The binder covered a mostly helical surface of elongation factor P hydroxylase from Marinomonas, where a largely nonpolar patch lay beside a run of charged side chains. All structures and effects on binding described here were computed, not measured.

Target sequence: MLTAKQLVEAFDACFQSNFNTLLVSGADEPLYVPATKTHPALLYFRLDYPSSALHEISHWCIAGEERRKLEDYGYWYEPDTRTEEQQRLFETVEVKPQAVECLFHWAAGMTFRVSVDNLALPEYDASVFERAVYEQVKRYLMSGLPQRAFTFSQYLLAMRCQDTDFNRYMNQQYENNCR

Starting minibinder, 94 residues: MKDYYVIIEIEYIGDDDDDGNGWDAFIFPLEDISLESFKKKMNISSDYFNLTKIQLFDAETGELVGAEDFNISLSADDYDIILEYIEELVEKAE

Folding the sequences together gives this model.
Amino acid sequence: MLTAKQLVEAFDACFQSNFNTLLVSGADEPLYVPATKTHPALLYFRLDYPSSALHEISHWCIAGEERRKLEDYGYWYEPDTRTEEQQRLFETVEVKPQAVECLFHWAAGMTFRVSVDNLALPEYDASVFERAVYEQVKRYLMSGLPQRAFTFSQYLLAMRCQDTDFNRYMNQQYENNCR
Amino acid sequence: MKDYYVIIEIEYIGDDDDDGNGWDAFIFPLEDISLESFKKKMNISSDYFNLTKIQLFDAETGELVGAEDFNISLSADDYDIILEYIEELVEKAE
């Protein structure tokens, strides 16, 4: 199981040179600050939680070049007070990022659970969302991950498990977790 | 008549050889879709993006009532084309 410090080191090793971007711990809230001519882009994650880092990295790995030119406050700052109907809409746009996050968790030796992020719905049944995320994980394993997501997850796995085949490892994790 | 939400998914076309296209998705109440709200919410400053999916949801139930997949390059000036696709989905849903 990788620590937040190891995740920062891994992110910088994978992306600092080619994407001029640094992962930064210790924020009270997630924040992305795009690069300028004088300093790199800064991807902040909440405090020092490994899962918070992987959540922000997954959104960053999907985001295109134009999105990475814009300041973003947690990528999705929709209110935590969404209705059940609005929550279903929010979950639709979270399927791909959380599928990537799932693969990052497994590469880091961590367990994964979908993030609902809505305290106003304490009895909300996330099972439909969970199935959609795992269906997307399956699609990524069959058809390939976005390039930055593949680079990062492969690097994380290599940090933990020398000489482990990435595809074999991830398919085993899928079978163990997503019957 | 305006009891729908629309989700529009796009890919950004990047300049880097080793980076695939970025992805994003935007949620609009159907009644609020306009050129202004489209540009503001999608945060697009480039000339082009690739439209990949439009989904239509019943606003009262949250249920998916229509969807169409795409692979076409558009710009913010192509708002009328996107609106036509949305209207077609609404017609099929009703």

At the start, binder strand residues Y5, I7, A25, I27 and F57 covered the patch formed by target L89, T92 and V93. Binder W23 lay against target I62, while acidic binder residues paired with target R67, R88, K96 and R148. Each mutant was built on, and compared with, the parent sequence, meaning the best binder so far. Residues below are the binder's unless marked as the target's.

## Mutant 1: K41→E

K41→E was predicted to be tolerated. Neither lysine nor glutamate at this helix position made lasting contact with the target, which probably explained why reversing the charge mattered so little. The parent sequence was kept.

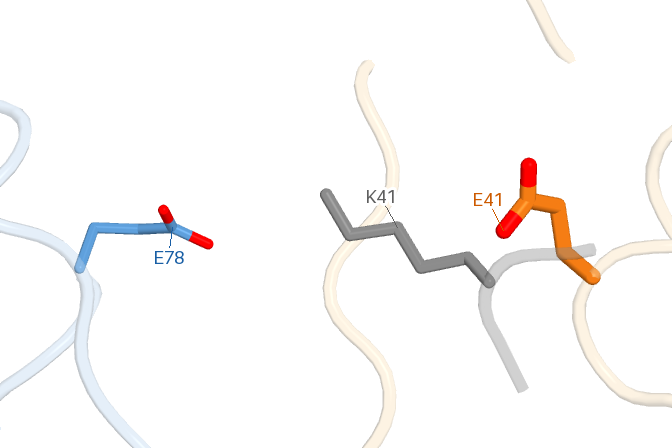
K41→E is shown with target E78, with the old side chain in gray, the new one in orange and the target in blue. Dashes in these pictures mark polar contacts in a single prediction; the text goes by what most predictions agree on, which may be fewer bonds.

## Mutant 2: D19→N + F57→Y

D19→N + F57→Y was predicted to be damaging and was dropped. Loop residue D19 had touched target F19 and formed a salt bridge with target R148, while F57, on the third strand, had rested on target L89 and T92. The mutant could not be placed reliably on the target. Losing the charge or adding a hydroxyl at the nonpolar patch could each have been responsible.

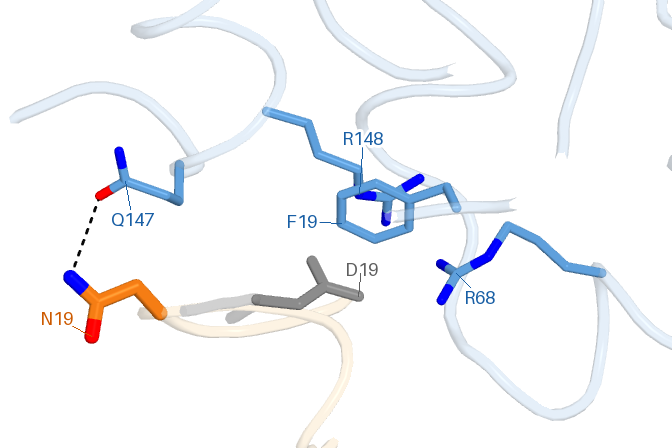
D19→N is shown with target F19, R68, Q147 and R148.

## Mutant 3: I7→G + Q55→L

The prediction for I7→G + Q55→L was damaging, so the parent sequence stood. I7, on the first strand, had contacted target L89, T92 and V93, whereas Q55, on the third, only grazed target T92. The mutant's binding position was uncertain. Glycine removes side-chain packing and tends to destabilize strands, making it the likelier cause, though it was not tested alone.

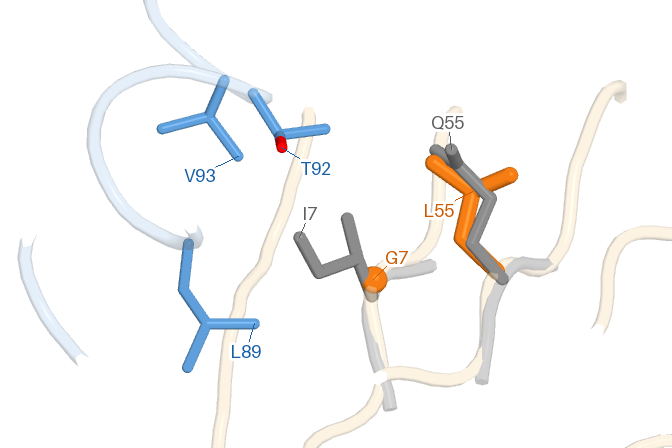
I7→G + Q55→L is laid onto the parent's pose beside target L89, T92 and V93.

## Mutant 4: Y12→E

Y12→E was predicted to be advantageous and entered the parent sequence. On the first strand, tyrosine had leaned against target G64 and E66. Glutamate kept those contacts and added hydrogen bonds to the backbone of target E65, E66 and R67. Backbone NH groups at the start of a helix often lack partners, so a carboxylate plausibly suited this spot.

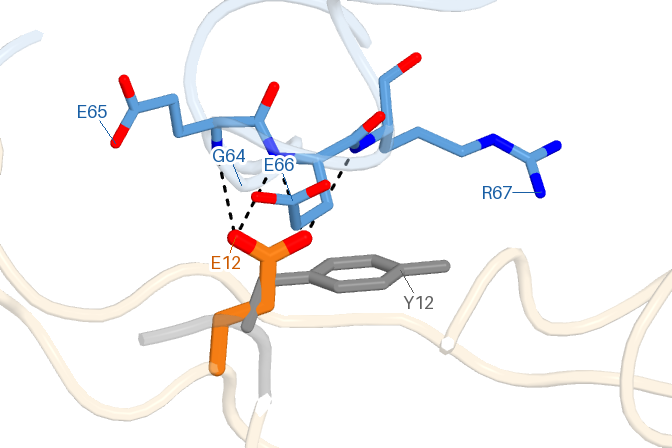
Y12→E is shown with target G64, E65, E66 and R67.

## Mutant 5: D19→E + T52→E

Together, D19→E + T52→E were predicted to be advantageous, and both were carried forward. E19 kept the salt bridges that D19 by then made with target R68 and R148. It left target F19 to touch target E65 and hydrogen-bond to its backbone, despite their like charges. On the third strand, E52 formed a salt bridge with target K96, where threonine had had no steady partner. A contact between N43 and target L70 was lost. Either substitution could have supplied the gain.

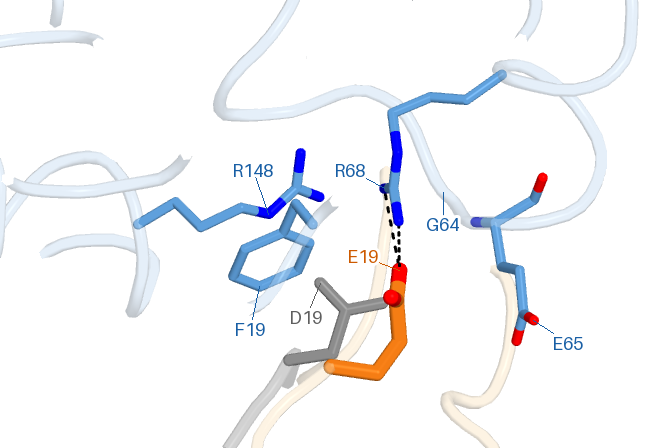
D19→E is shown with target F19, E65, R68 and R148.

## Mutant 6: W23→Y + E36→K

W23→Y + E36→K, predicted to be damaging, was discarded. On the second strand, tryptophan had nestled against target I62, V93, K96 and P97. Tyrosine preserved the hydrogen bond between its backbone and that of target I62, but lost target V93 and P97. Elsewhere, I27 gained contact with target Y77. Helix position 36 engaged nothing on the target before or after, so the smaller ring was the probable cause.

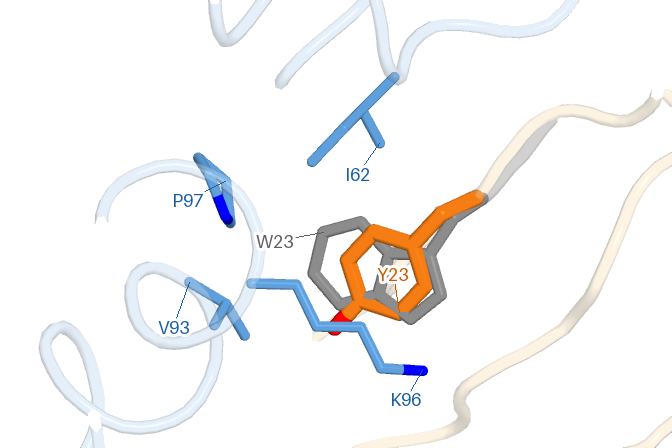
W23→Y is shown with target I62, V93, K96 and P97.

## Mutant 7: I7→Y + G62→K

I7→Y + G62→K was predicted to be severely damaging and was not kept. No dependable model of the complex emerged. Tyrosine may have been too bulky for isoleucine's place against target L89, T92 and V93. Alternatively, lysine may have distorted the loop where G62 had brushed target E85 and R88.

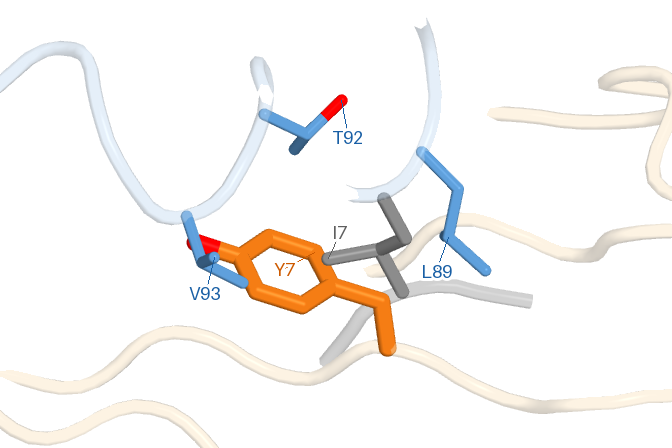
I7→Y is shown with target L89, T92 and V93.

## Mutant 8: I44→T

The loop substitution I44→T was predicted to be tolerated, leaving the parent sequence unchanged. Neither side chain held a contact with the target. D47 came close to the similarly charged target E66, without evident cost.

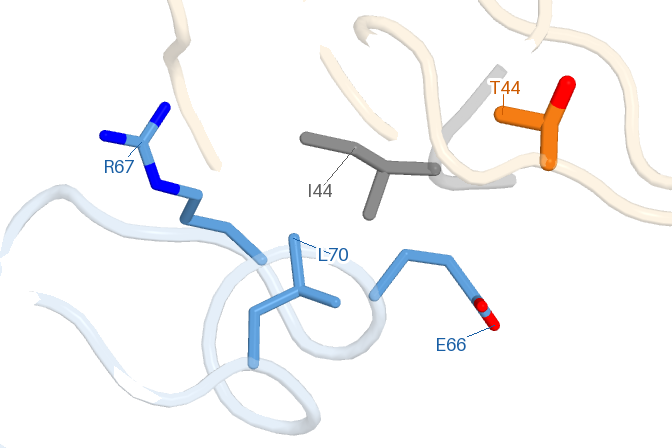
I44→T is shown with target E66, R67 and L70.

## Mutant 9: E12→L + E52→I

A strongly damaging effect was predicted for E12→L + E52→I, so both glutamates stayed. E12 had touched target G64 and hydrogen-bonded to the backbone of target E66, but leucine merely skimmed target G64. Isoleucine at 52 gave up the salt bridge to target K96. Nonpolar side chains apparently could not replace these polar interactions, although each one's share of the loss was unresolved.

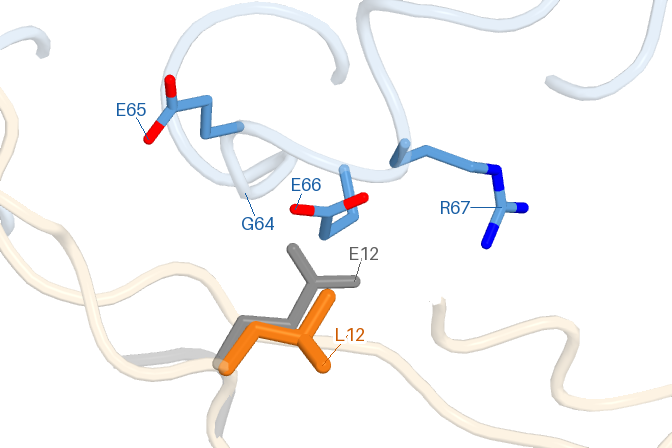
E12→L is shown with target G64, E65, E66 and R67.

## Mutant 10: W23→M + G62→E

W23→M + G62→E was predicted to be severely damaging and was set aside. Its placement was too uncertain to reveal new contacts. Flexible methionine may have failed to cover target I62, V93, K96 and P97 as the broad tryptophan ring had. However, this mutant also replaced G62, as mutant 7 did, so losing that loop glycine may have contributed to both results.

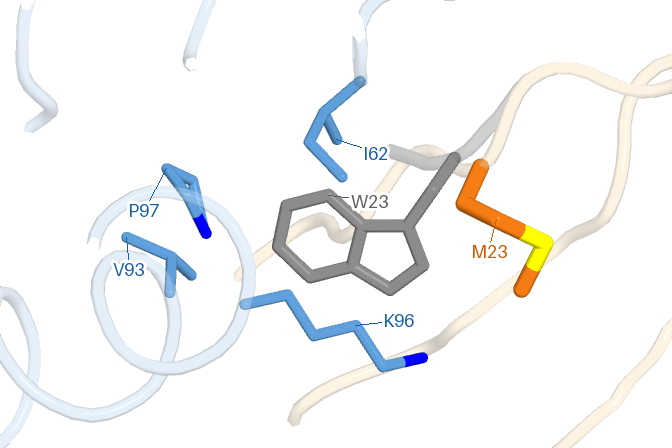
W23→M is shown with target I62, V93, K96 and P97.

## Mutant 11: E9→I + D15→E

The pair E9→I + D15→E was predicted to be damaging and went no further. Isoleucine removed the first strand's salt bridge to target K96. In the loop, E15 escaped the like-charge approach that D15 had made to target E65. Elsewhere, D24 gained a hydrogen bond to the backbone of target G64 and F26 met target R67, while E19 and W23 lost packing against target E65 and P97, respectively. The missing salt bridge offered the simplest explanation, though an unproven one.

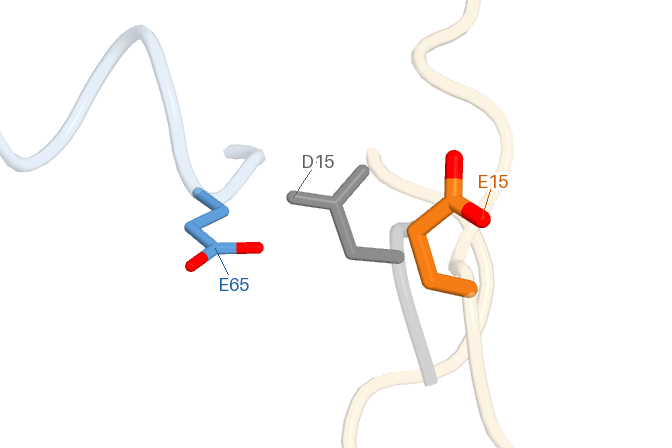
D15→E is shown with target E65.

## Mutant 12: E63→K

E63→K was predicted to be tolerated but was not adopted. In this parent sequence, loop residue E63 only glanced off target R88, and lysine found no partner. E19 lost its hydrogen bond to the backbone of target E65. Neither interaction seemed essential.

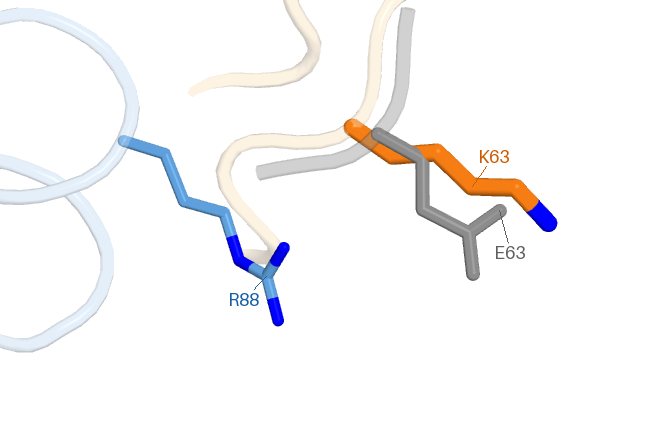
E63→K is shown with target R88.

## Mutant 13: D24→A + S45→G

Predicted to be advantageous, D24→A + S45→G became the parent sequence. On the second strand, D24 had by then scarcely reached target R67, whereas alanine sat against it. F26 and E12 also settled against that arginine, with E12 forming a salt bridge and leaving target G64. Glycine at loop position 45 lost serine's faint contact with target E66. Removing the aspartate may have freed target R67 for better partners, but a contribution from glycine could not be excluded.

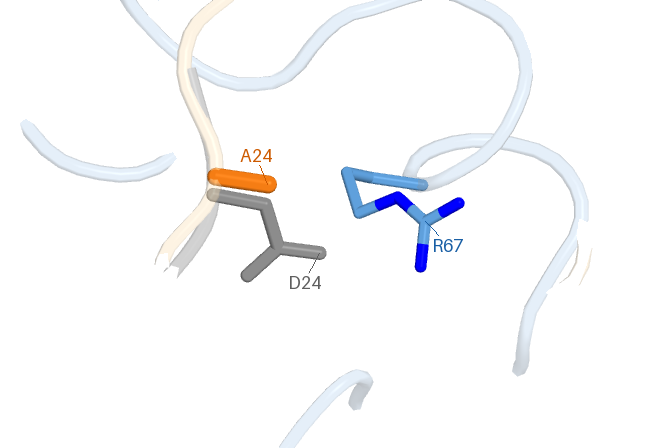
D24→A is shown with target R67.

## Mutant 14: F26→Q + A59→H

F26→Q + A59→H was predicted to be damaging and was rejected. On the second strand, glutamine traded phenylalanine's contact with target R67 for one with target Y75. Histidine lost the light touch of loop residue A59 on target E85, and E12 gained a hydrogen bond to the backbone of target G64. Aromatic rings pack well against arginine, so losing F26 was a plausible cause.

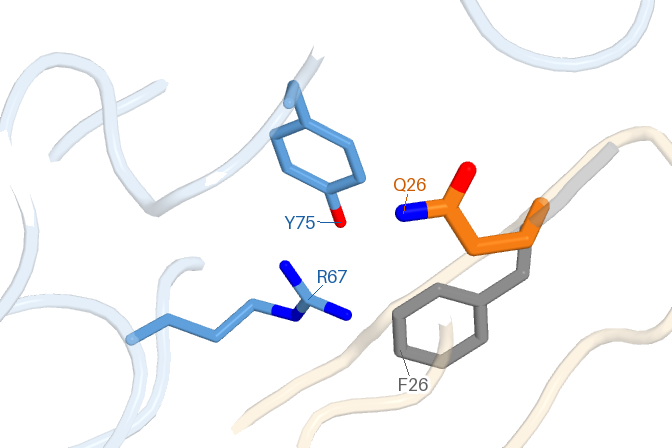
F26→Q is shown with target R67 and Y75.

## Mutant 15: N43→L + A59→K

The loop substitutions N43→L + A59→K were predicted to be tolerated, and the parent sequence was retained. L43 touched target L70, as asparagine had, and added a backbone hydrogen bond with target R67. K59, like alanine, only grazed target E85, and D47 no longer sat near target E66. The contacts did not explain why no gain followed.

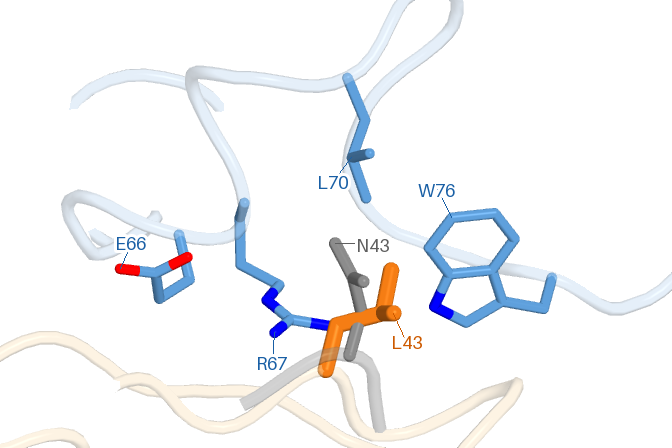
N43→L is shown with target E66, R67, L70 and W76.

## The resulting binder

Mutant 13 was the best design overall. It carried Y12→E + D19→E + D24→A + S45→G + T52→E, and its confidently modelled interface was predicted to be far better than the starting one.

Final sequence: MKDYYVIIEIEEIGDDDDEGNGWAAFIFPLEDISLESFKKKMNIGSDYFNLEKIQLFDAETGELVGAEDFNISLSADDYDIILEYIEELVEKAE

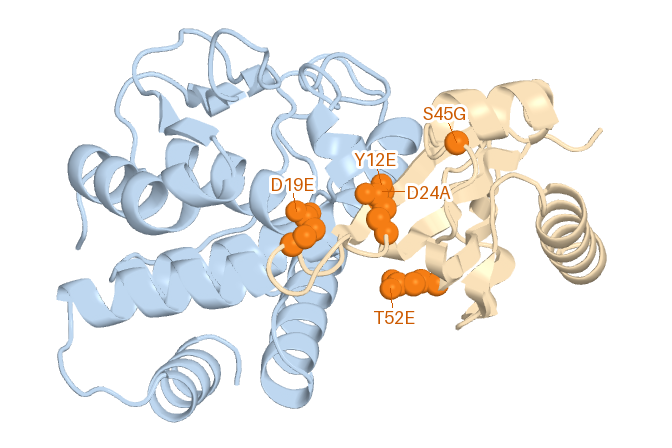
The final complex is shown with the target in pale blue, the binder in pale orange and the side chains that differ from the start as orange spheres.

The predictions favored a nonpolar strand surface over target L89, T92 and V93, with isoleucine at 7 alongside Y5, A25, I27 and F57, and a large tryptophan ring at 23 reaching target I62 and P97. Around that core, they favored glutamates at 9 and 52 for target K96, at 19 for target R68 and R148, and at 12 for target R67, which also accepted a small residue at 24 and an aromatic one at 26. Of these preferences, only glutamate at 12 was isolated by a single substitution. Positions 41, 44 and 63 were indifferent to the changes tried. The predictions argued against shrinking W23, putting glycine or a bulky ring at 7, neutralizing the acids at 9, 12, 19 and 52, making position 26 polar and, possibly, replacing G62.